The target is an HxlR-family transcriptional regulator from Stackebrandtia nassauensis.

Target sequence: MMDVMALGKGYGNQDCSMARGLELVGERWTLLIVRDAFYGVRRFSDFLAHLEIPRAVLSERLQYLTDMGVLSKDSHEGSTRAEYALTDTGLALWPVLASLSQWSNEYLHSEAGPYLIYEHDPCGTELADRLNCPTCGERVRLADIATSPGPAANRTRDDVVSRSLLKRRRLLDPIR

Starting minibinder sequence: SSEEREKEIAEVRADLAGAQAALEQLYREYADAIASGDLTEEQRRQIGGQQQDIIELQQELAALQ

The two are predicted to dock like this:
């Protein structure tokens, strides 16, 4: 039986890991949502404001990422409002994001340079590949990565996420 | 506290209004596909997602009141 689905929604006849990965992360907006979760975005309204994504698309993507175990959806004590956070499965996507960004910086050149600078927080060394610290000679822990605004940081946006990223922050620390 | 509860009620009401508006926009945007029975899987998920969001937000609001 052939599994015929719309572009980006079904690769059932492709029996490879790349196709399986793309089933999960290959739709428009999905990796940007995951990126924002690494920045510490937890609330639906903050994803919505920062990405300027249509509400219905955001809702569907967050539900799908939750169903597939990339995000968890929980309420904090004393509230019914949901927050989203990366699971261990979701955290394992960091090298995918890092590699895509490096490729894009090299081949899809931006005159302004990078949006964020990534550093190994314990020692202050810039992480050019966002994965390895050349000073410490090791793969860094995600909790030890810090971000600071880069030359291309856009200061015209006033949503809470954009404003928060203009300061030095630890990766994964909740924005609010 | 009563103040925290009032803030949460206002947030849920705003989110509910947003979900209702988004669902109405989807019905307008996909009107031809609905009429012909030709919704894509993504379109079905978007509509279903907003319908489910509305149900859950209504339940949240009822629980706060």
């Amino acid at each position: 039986m052939m599994d015929v689905m719309a572009l980006g929604k079904g690769y059932g006849n492709q029996d490879c890991s790349m196709a399986r990965g793309l089933e999960l992360v290959g739709e428009r907006w999905t990796l940007l949502i995951v990126r924002d979760a690494f920045y510490g975005v937890r609330r639906f309204s903050d994803f919505l404001a920062h990405l300027e994504i249509p509400r219905a698309v955001l809702s569907e993507r967050l539900q799908y990422l939750t169903d597939m175990g990339v995000l968890s959806k929980d309420s904090h004590e004393g509230s019914t409002r949901a927050e989203y956070a990366l699971t261990d499965t979701g955290l394992a996507l960091w090298p995918v994001l890092a590699s895509l960004s490096q490729w894009s910086n090299e081949y899809l050149h931006s005159e302004a340079g990078p949006y964020l600078i990534y550093e190994h927080d314990p020692c202050g060394t810039e992480l050019a590949d966002r994965l390895n610290c050349p000073t410490c000679g090791e793969r860094v822990r995600l909790a030890d990565i810090a971000t600071s605004p880069g030359p291309a940081a856009n200061r015209t946006r006033d949503d809470v996420v954009s404003r928060s990223l203009l300061k030095r922050r630890r990766l994964l620390d909740p924005i609010r | 506290s009563s103040e925290e509860r009032e803030k949460e009620i206002a947030e849920v009401r705003a989110d509910l209004a947003g979900a209702q508006a988004a669902l109405e926009q989807l019905y307008r945007e996909y009107a031809d596909a609905i009429a012909s029975g030709d919704l894509t899987e993504e379109q079905r998920r978007q509509i279903g997602g907003q319908q489910q969001d509305i149900i859950e937000l209504q339940q949240e609001l009822a629980a706060l009141q």

All structures and effects described here were predicted by computer and assessed at the binding interface, not measured.

## Variant 1: positions 8 and 45

Mutating the binder's Glu8 to Leu and Arg45 to Asp was predicted to weaken binding sharply. Glu8, in the first helix, had hydrogen-bonded to the target's Ser79 and Thr80 and lain against its Arg81. Arg45, in the second helix, had formed a salt bridge with target Glu60. Neither replacement could make the same bonds, but the variant had no reliable bound structure, and either mutation could have been responsible.

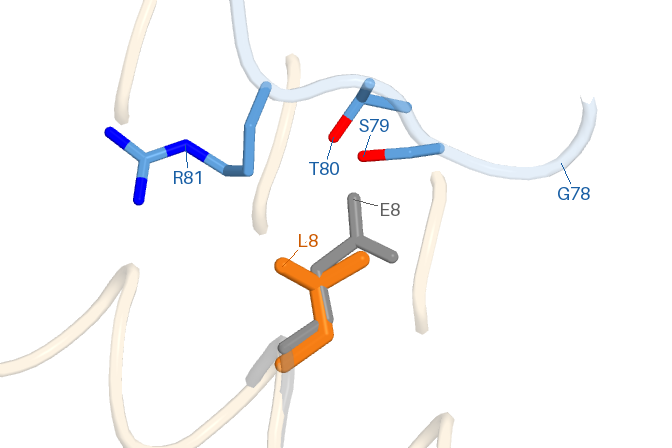
Glu8 to Leu, laid onto the earlier design's pose near target Ser79, Thr80 and Arg81, with the old side chain gray, the new one orange and target residues blue. The close-ups each come from a single predicted structure, whose polar contacts are dashed; the text follows the consensus of the predictions, so the two can differ.

## Variant 2: position 45

With Arg45 to Glu alone, predicted affinity fell steeply. No dependable docking emerged. The arginine had sat near the target's like-charged Lys9, but its pairing with target Glu60 apparently mattered more, and the mutation would turn that attraction into repulsion.

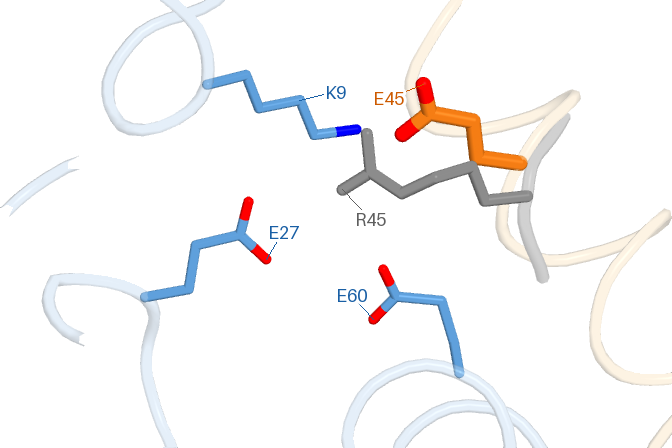
Arg45 to Glu, laid onto the earlier design's pose near target Lys9, Glu27 and Glu60.

## Variant 3: positions 8 and 50

Glu8 to Arg with Gln50 to Met was predicted to destabilize the complex severely. The binder could not be placed with confidence. Arg8 would bring a positive charge toward target Arg81, while methionine could not replace the hydrogen bonds from Gln50, in the second helix, to target Arg55 and Ser59. Both were plausible liabilities.

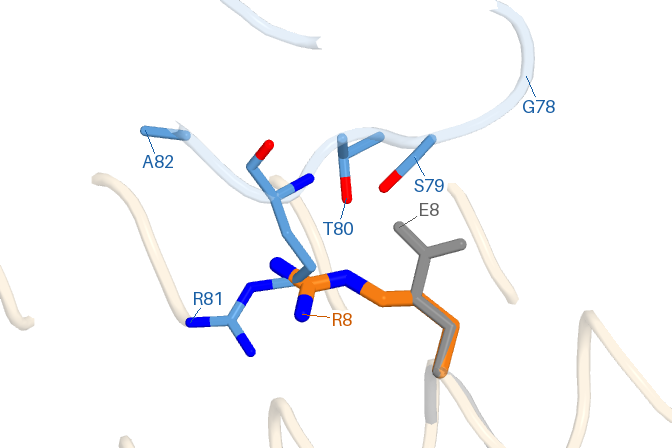
Glu8 to Arg, laid onto the earlier design's pose near target Ser79, Thr80 and Arg81.

## Variant 4: positions 53 and 60

Changing Asp53 to Leu and the binder's Glu60 to His was predicted to diminish binding greatly. Both acids lay in the second helix: Asp53 had paired with target Arg55 and hydrogen-bonded to Ser59, and binder Glu60 had paired with target Arg81. Removing two salt bridges together may explain why no convincing complex formed.

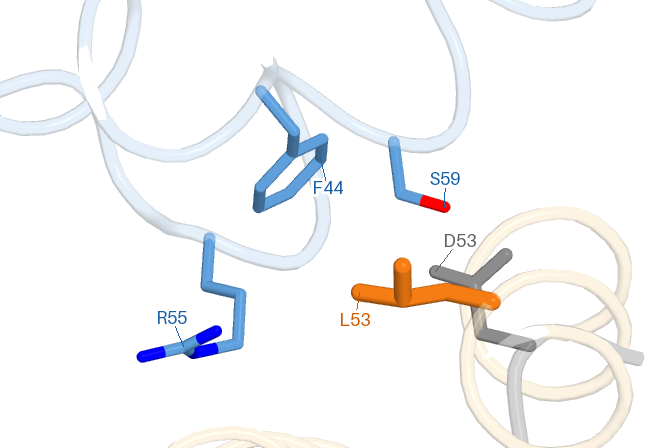
Asp53 to Leu, shown with target Phe44, Arg55 and Ser59.

## Variant 5: positions 8 and 49

Glu8 to Asp with Gly49 to Ala was predicted to strengthen binding. The shorter Asp8 gave up its hydrogen bonds and only grazed target Thr80. In the second helix, Gly49 had scarcely reached target Ser59, whereas Ala49 nestled against both Ser59 and Glu60. Nearby, binder Asp15 traded its salt bridge with target Arg55 for a backbone hydrogen bond.

Alanine adds a methyl group and favors helices more than glycine does, making it the likelier contributor, though it was not tested alone. This variant replaced the starting design as the incumbent.

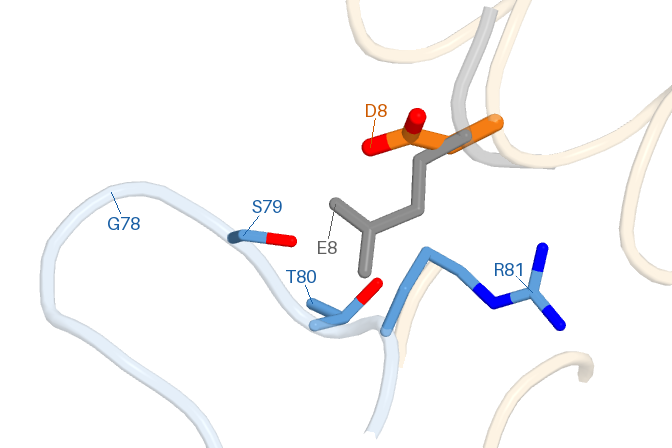
Glu8 to Asp, shown with target Ser79, Thr80 and Arg81.

## Variant 6: position 45

In the new incumbent, Arg45 to Glu was predicted to weaken binding drastically. Here the arginine had bridged to two target acids, Glu27 and Glu60. Reversing its charge again left no trustworthy pose, consistent with repulsion from this acidic patch.

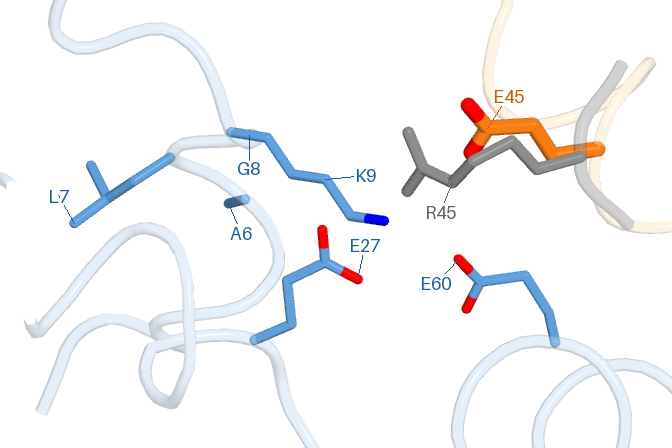
Arg45 to Glu, shown with target Lys9, Glu27 and Glu60.

## Variant 7: position 49

Predicted affinity fell a long way when Ala49 was mutated to Asn. The methyl group had rested directly on the target helix at Ser59 and Glu60, and without it the binder's placement became uncertain. A larger, polar side chain probably did not fit there.

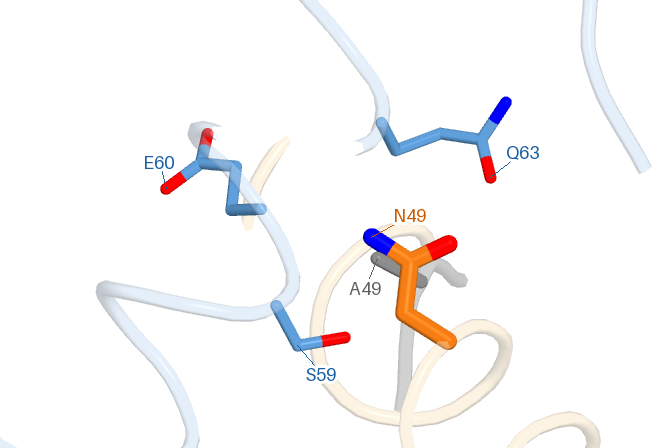
Ala49 to Asn, shown with target Ser59, Glu60 and Gln63.

## Variant 8: position 22

Ala22 to Thr was predicted to boost binding. From the first helix, alanine had touched only target Arg55, while threonine also reached Ala56. Binder Gln46 regained contact with Ala56 too, although binder Arg45 now sat near the like-charged target Arg61. The slightly larger side chain seemingly filled spare room, and Thr22 joined the incumbent.

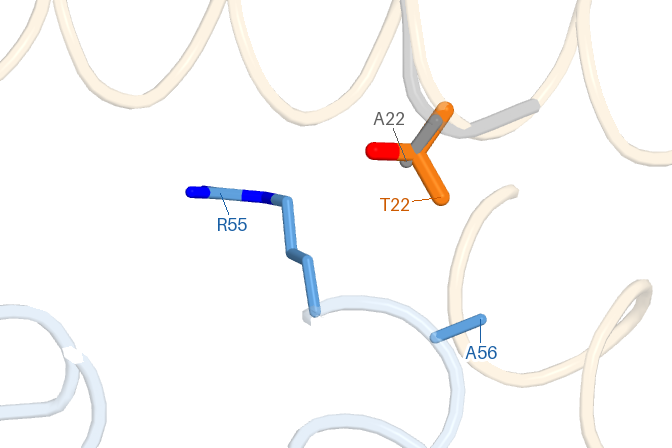
Ala22 to Thr, shown with target Arg55 and Ala56.

## Variant 9: position 53

Asp53 to Leu, this time alone, was predicted to destabilize the complex markedly. Leucine met target Phe44 but gave up the aspartate's hydrogen bond to Ser59, and binder Gln46 slipped off target Ala56. Binder Glu60 gained a hydrogen bond to the backbone of target Ala82. In this background, the new contacts apparently did not make up for those lost.

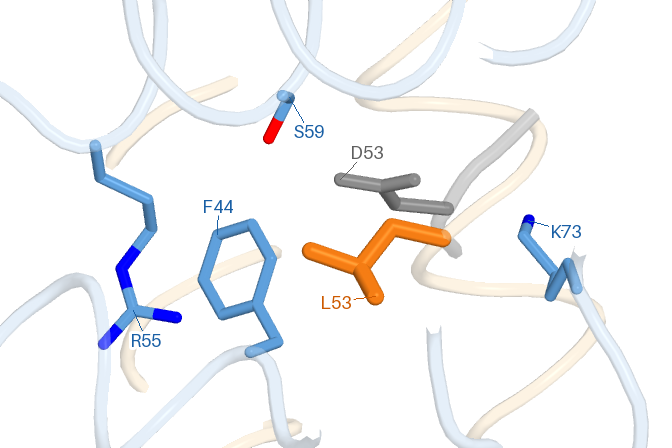
Asp53 to Leu, shown with target Phe44, Arg55, Ser59 and Lys73.

## Variant 10: position 57

Predicted affinity rose with Leu57 to Trp. This second-helix leucine had merely brushed target Arg81, whereas tryptophan lay against target Phe44, probably burying more nonpolar surface with its broad ring. Binder Asp8 also gained a salt bridge to target Arg43, and binder Glu11 a hydrogen bond to target Ser45. Binder Arg45 lost its bridge to target Glu27 but moved clear of Arg61. Trp57 was carried forward.

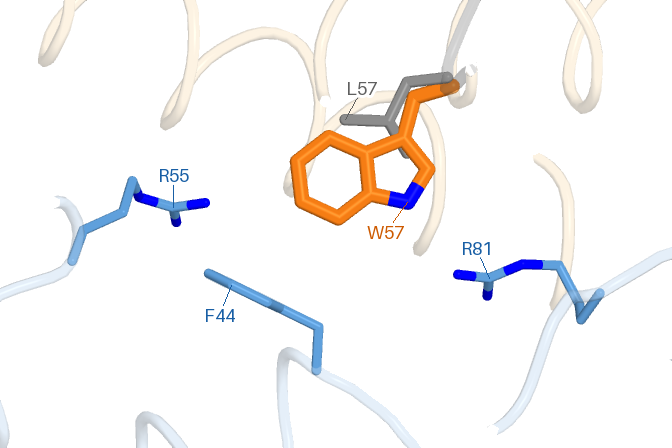
Leu57 to Trp, shown with target Phe44, Arg55 and Arg81.

## Variant 11: positions 8 and 18

Together, Asp8 to Asn and Gly18 to Ala were predicted to diminish binding substantially. Asn8 stayed against target Arg81 and hydrogen-bonded to the Ser79 backbone, but the salt bridge to Arg43 was gone. Ala18, also in the first helix, pressed on target Arg55, which glycine had hardly touched. Binder Glu11 lost its bonds to target Arg43 and Ser45. Weaker attraction to this basic region was one possible cause, and crowding by Ala18 another.

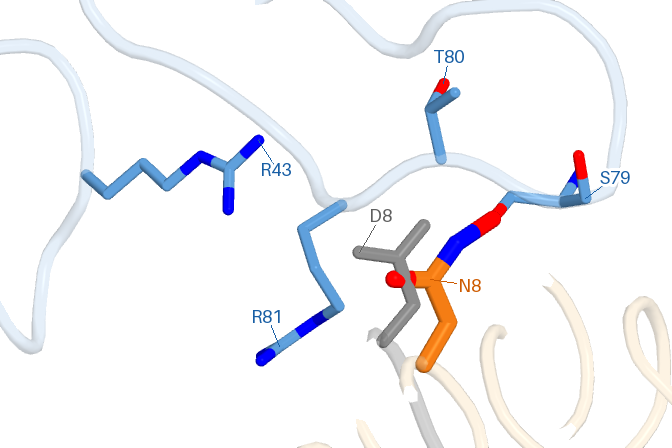
Asp8 to Asn, shown with target Arg43, Ser79, Thr80 and Arg81.

## Variant 12: position 41

Glu41 to Asp left predicted binding essentially unchanged. Neither side chain made lasting contact with the target, so shortening it had little to disturb. The incumbent kept Glu41.

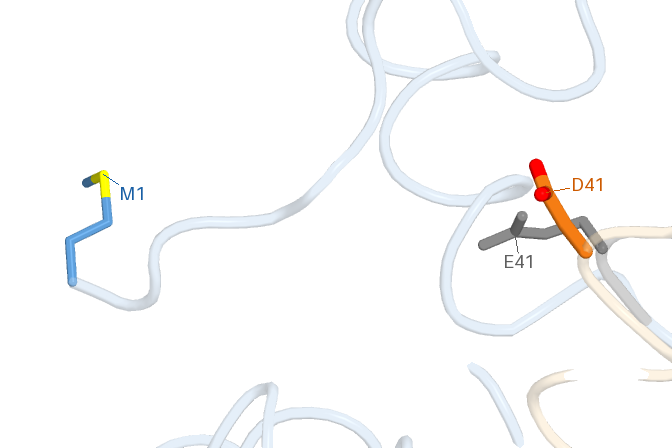
Glu41 to Asp, shown with target Met1.

## Variant 13: positions 42 and 53

Glu42 to Leu combined with Asp53 to Leu was predicted to stabilize the complex. In the second helix, Glu42 had lacked a consistent partner in the incumbent, whereas Leu42 leaned on target Glu60, as binder Gln46 now did. Leu53 again gave up the hydrogen bond to target Ser59, but this time fitted against both Ser59 and Phe44. The gain came despite losing the salt bridge between binder Asp8 and target Arg43.

Why did Leu53 fare differently than in variant 9? Trp57, now one helical turn away, may have completed a nonpolar patch around Phe44. Alternatively, Leu42 may have supplied the benefit by replacing an acid near target Glu60 with a packing group. The comparison could not separate these explanations, and both leucines entered the incumbent.

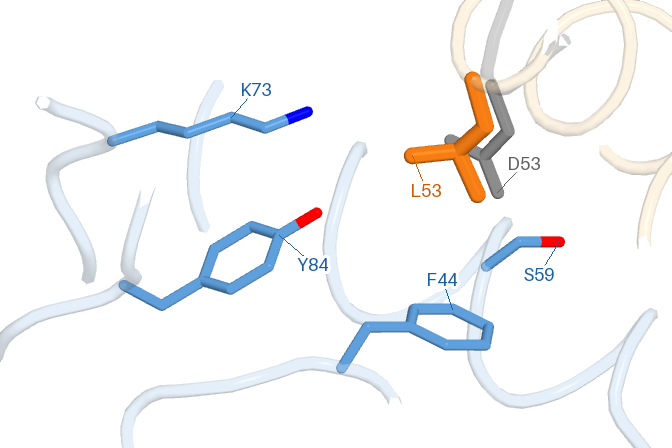
Asp53 to Leu, shown with target Phe44, Ser59, Lys73 and Tyr84.

## Variant 14: position 63

Predicted affinity held roughly steady after Ala63 to Glu. Near the end of the second helix, glutamate lay against target Thr80, which alanine had only skimmed. This peripheral contact, with no salt bridge, seemed to add little, and Ala63 stayed.

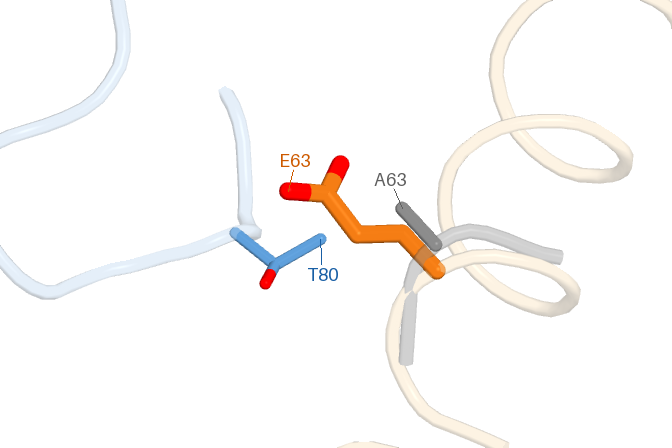
Ala63 to Glu, shown with target Thr80.

## Variant 15: positions 42 and 50

Leu42 to Tyr with Gln50 to Asn was predicted to leave binding about the same. Tyrosine rested on target Glu60 as leucine had. The shorter Asn50 kept the hydrogen bond to target Ser59 but lost the one to the Arg55 backbone. Both mutations may have been tolerated, or their effects may have cancelled. Neither was kept.

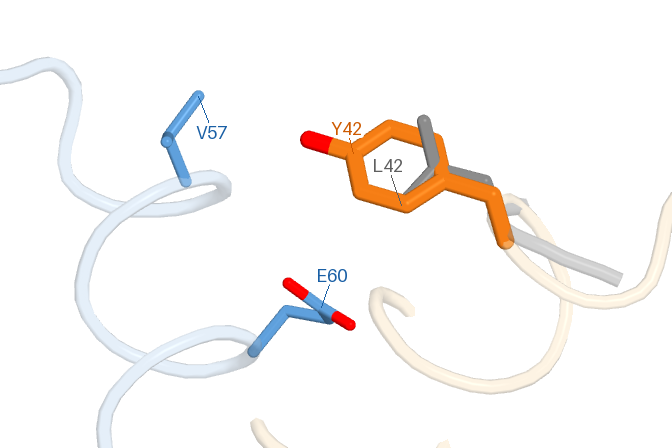
Leu42 to Tyr, shown with target Val57 and Glu60.

## What the predictions favor

The best design was variant 13, predicted to bind far more strongly than the start, with a confidently modelled interface. It carried Asp8, Thr22, Leu42, Ala49, Leu53 and Trp57.

Final sequence: SSEEREKDIAEVRADLAGAQATLEQLYREYADAIASGDLTELQRRQIGAQQQLIIEWQQELAALQ

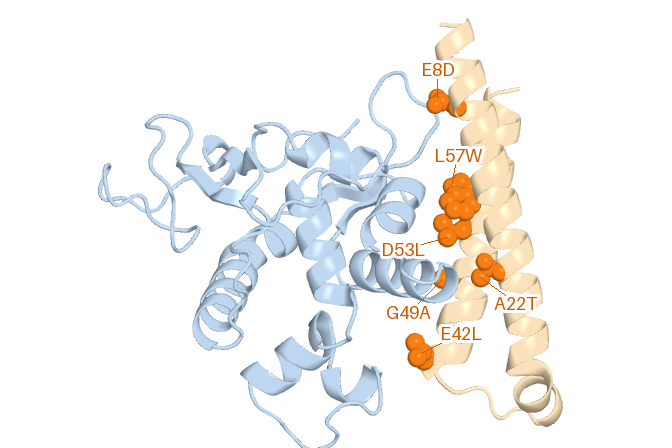
The whole final complex, with the target pale blue, the binder pale orange and the side chains that differ from the start as orange spheres.

The predictions favored acids facing the target's basic residues. Binder Glu11, Asp15 and Glu60 all paired with target Arg81, Glu11 also reached Arg43 and Arg176, and binder Glu56 paired with target Lys73. Position 8 did best as an acid, although its alternatives always came with a second mutation.

Along the target helix from Arg55 to Glu60, they favored close packing from binder Thr22, Leu26, Leu42 and Gln46, a small alanine at 49, an amide at 50 to hydrogen-bond with target Ser59, and arginine at 45 opposite target Glu60. Target Phe44 was best covered by a large aromatic at binder position 57, with Leu53 helpful or tolerated only alongside Trp57 and Leu42.

The clearest things to avoid were an acid at binder position 45, asparagine at 49, and leucine at 53 without those companions.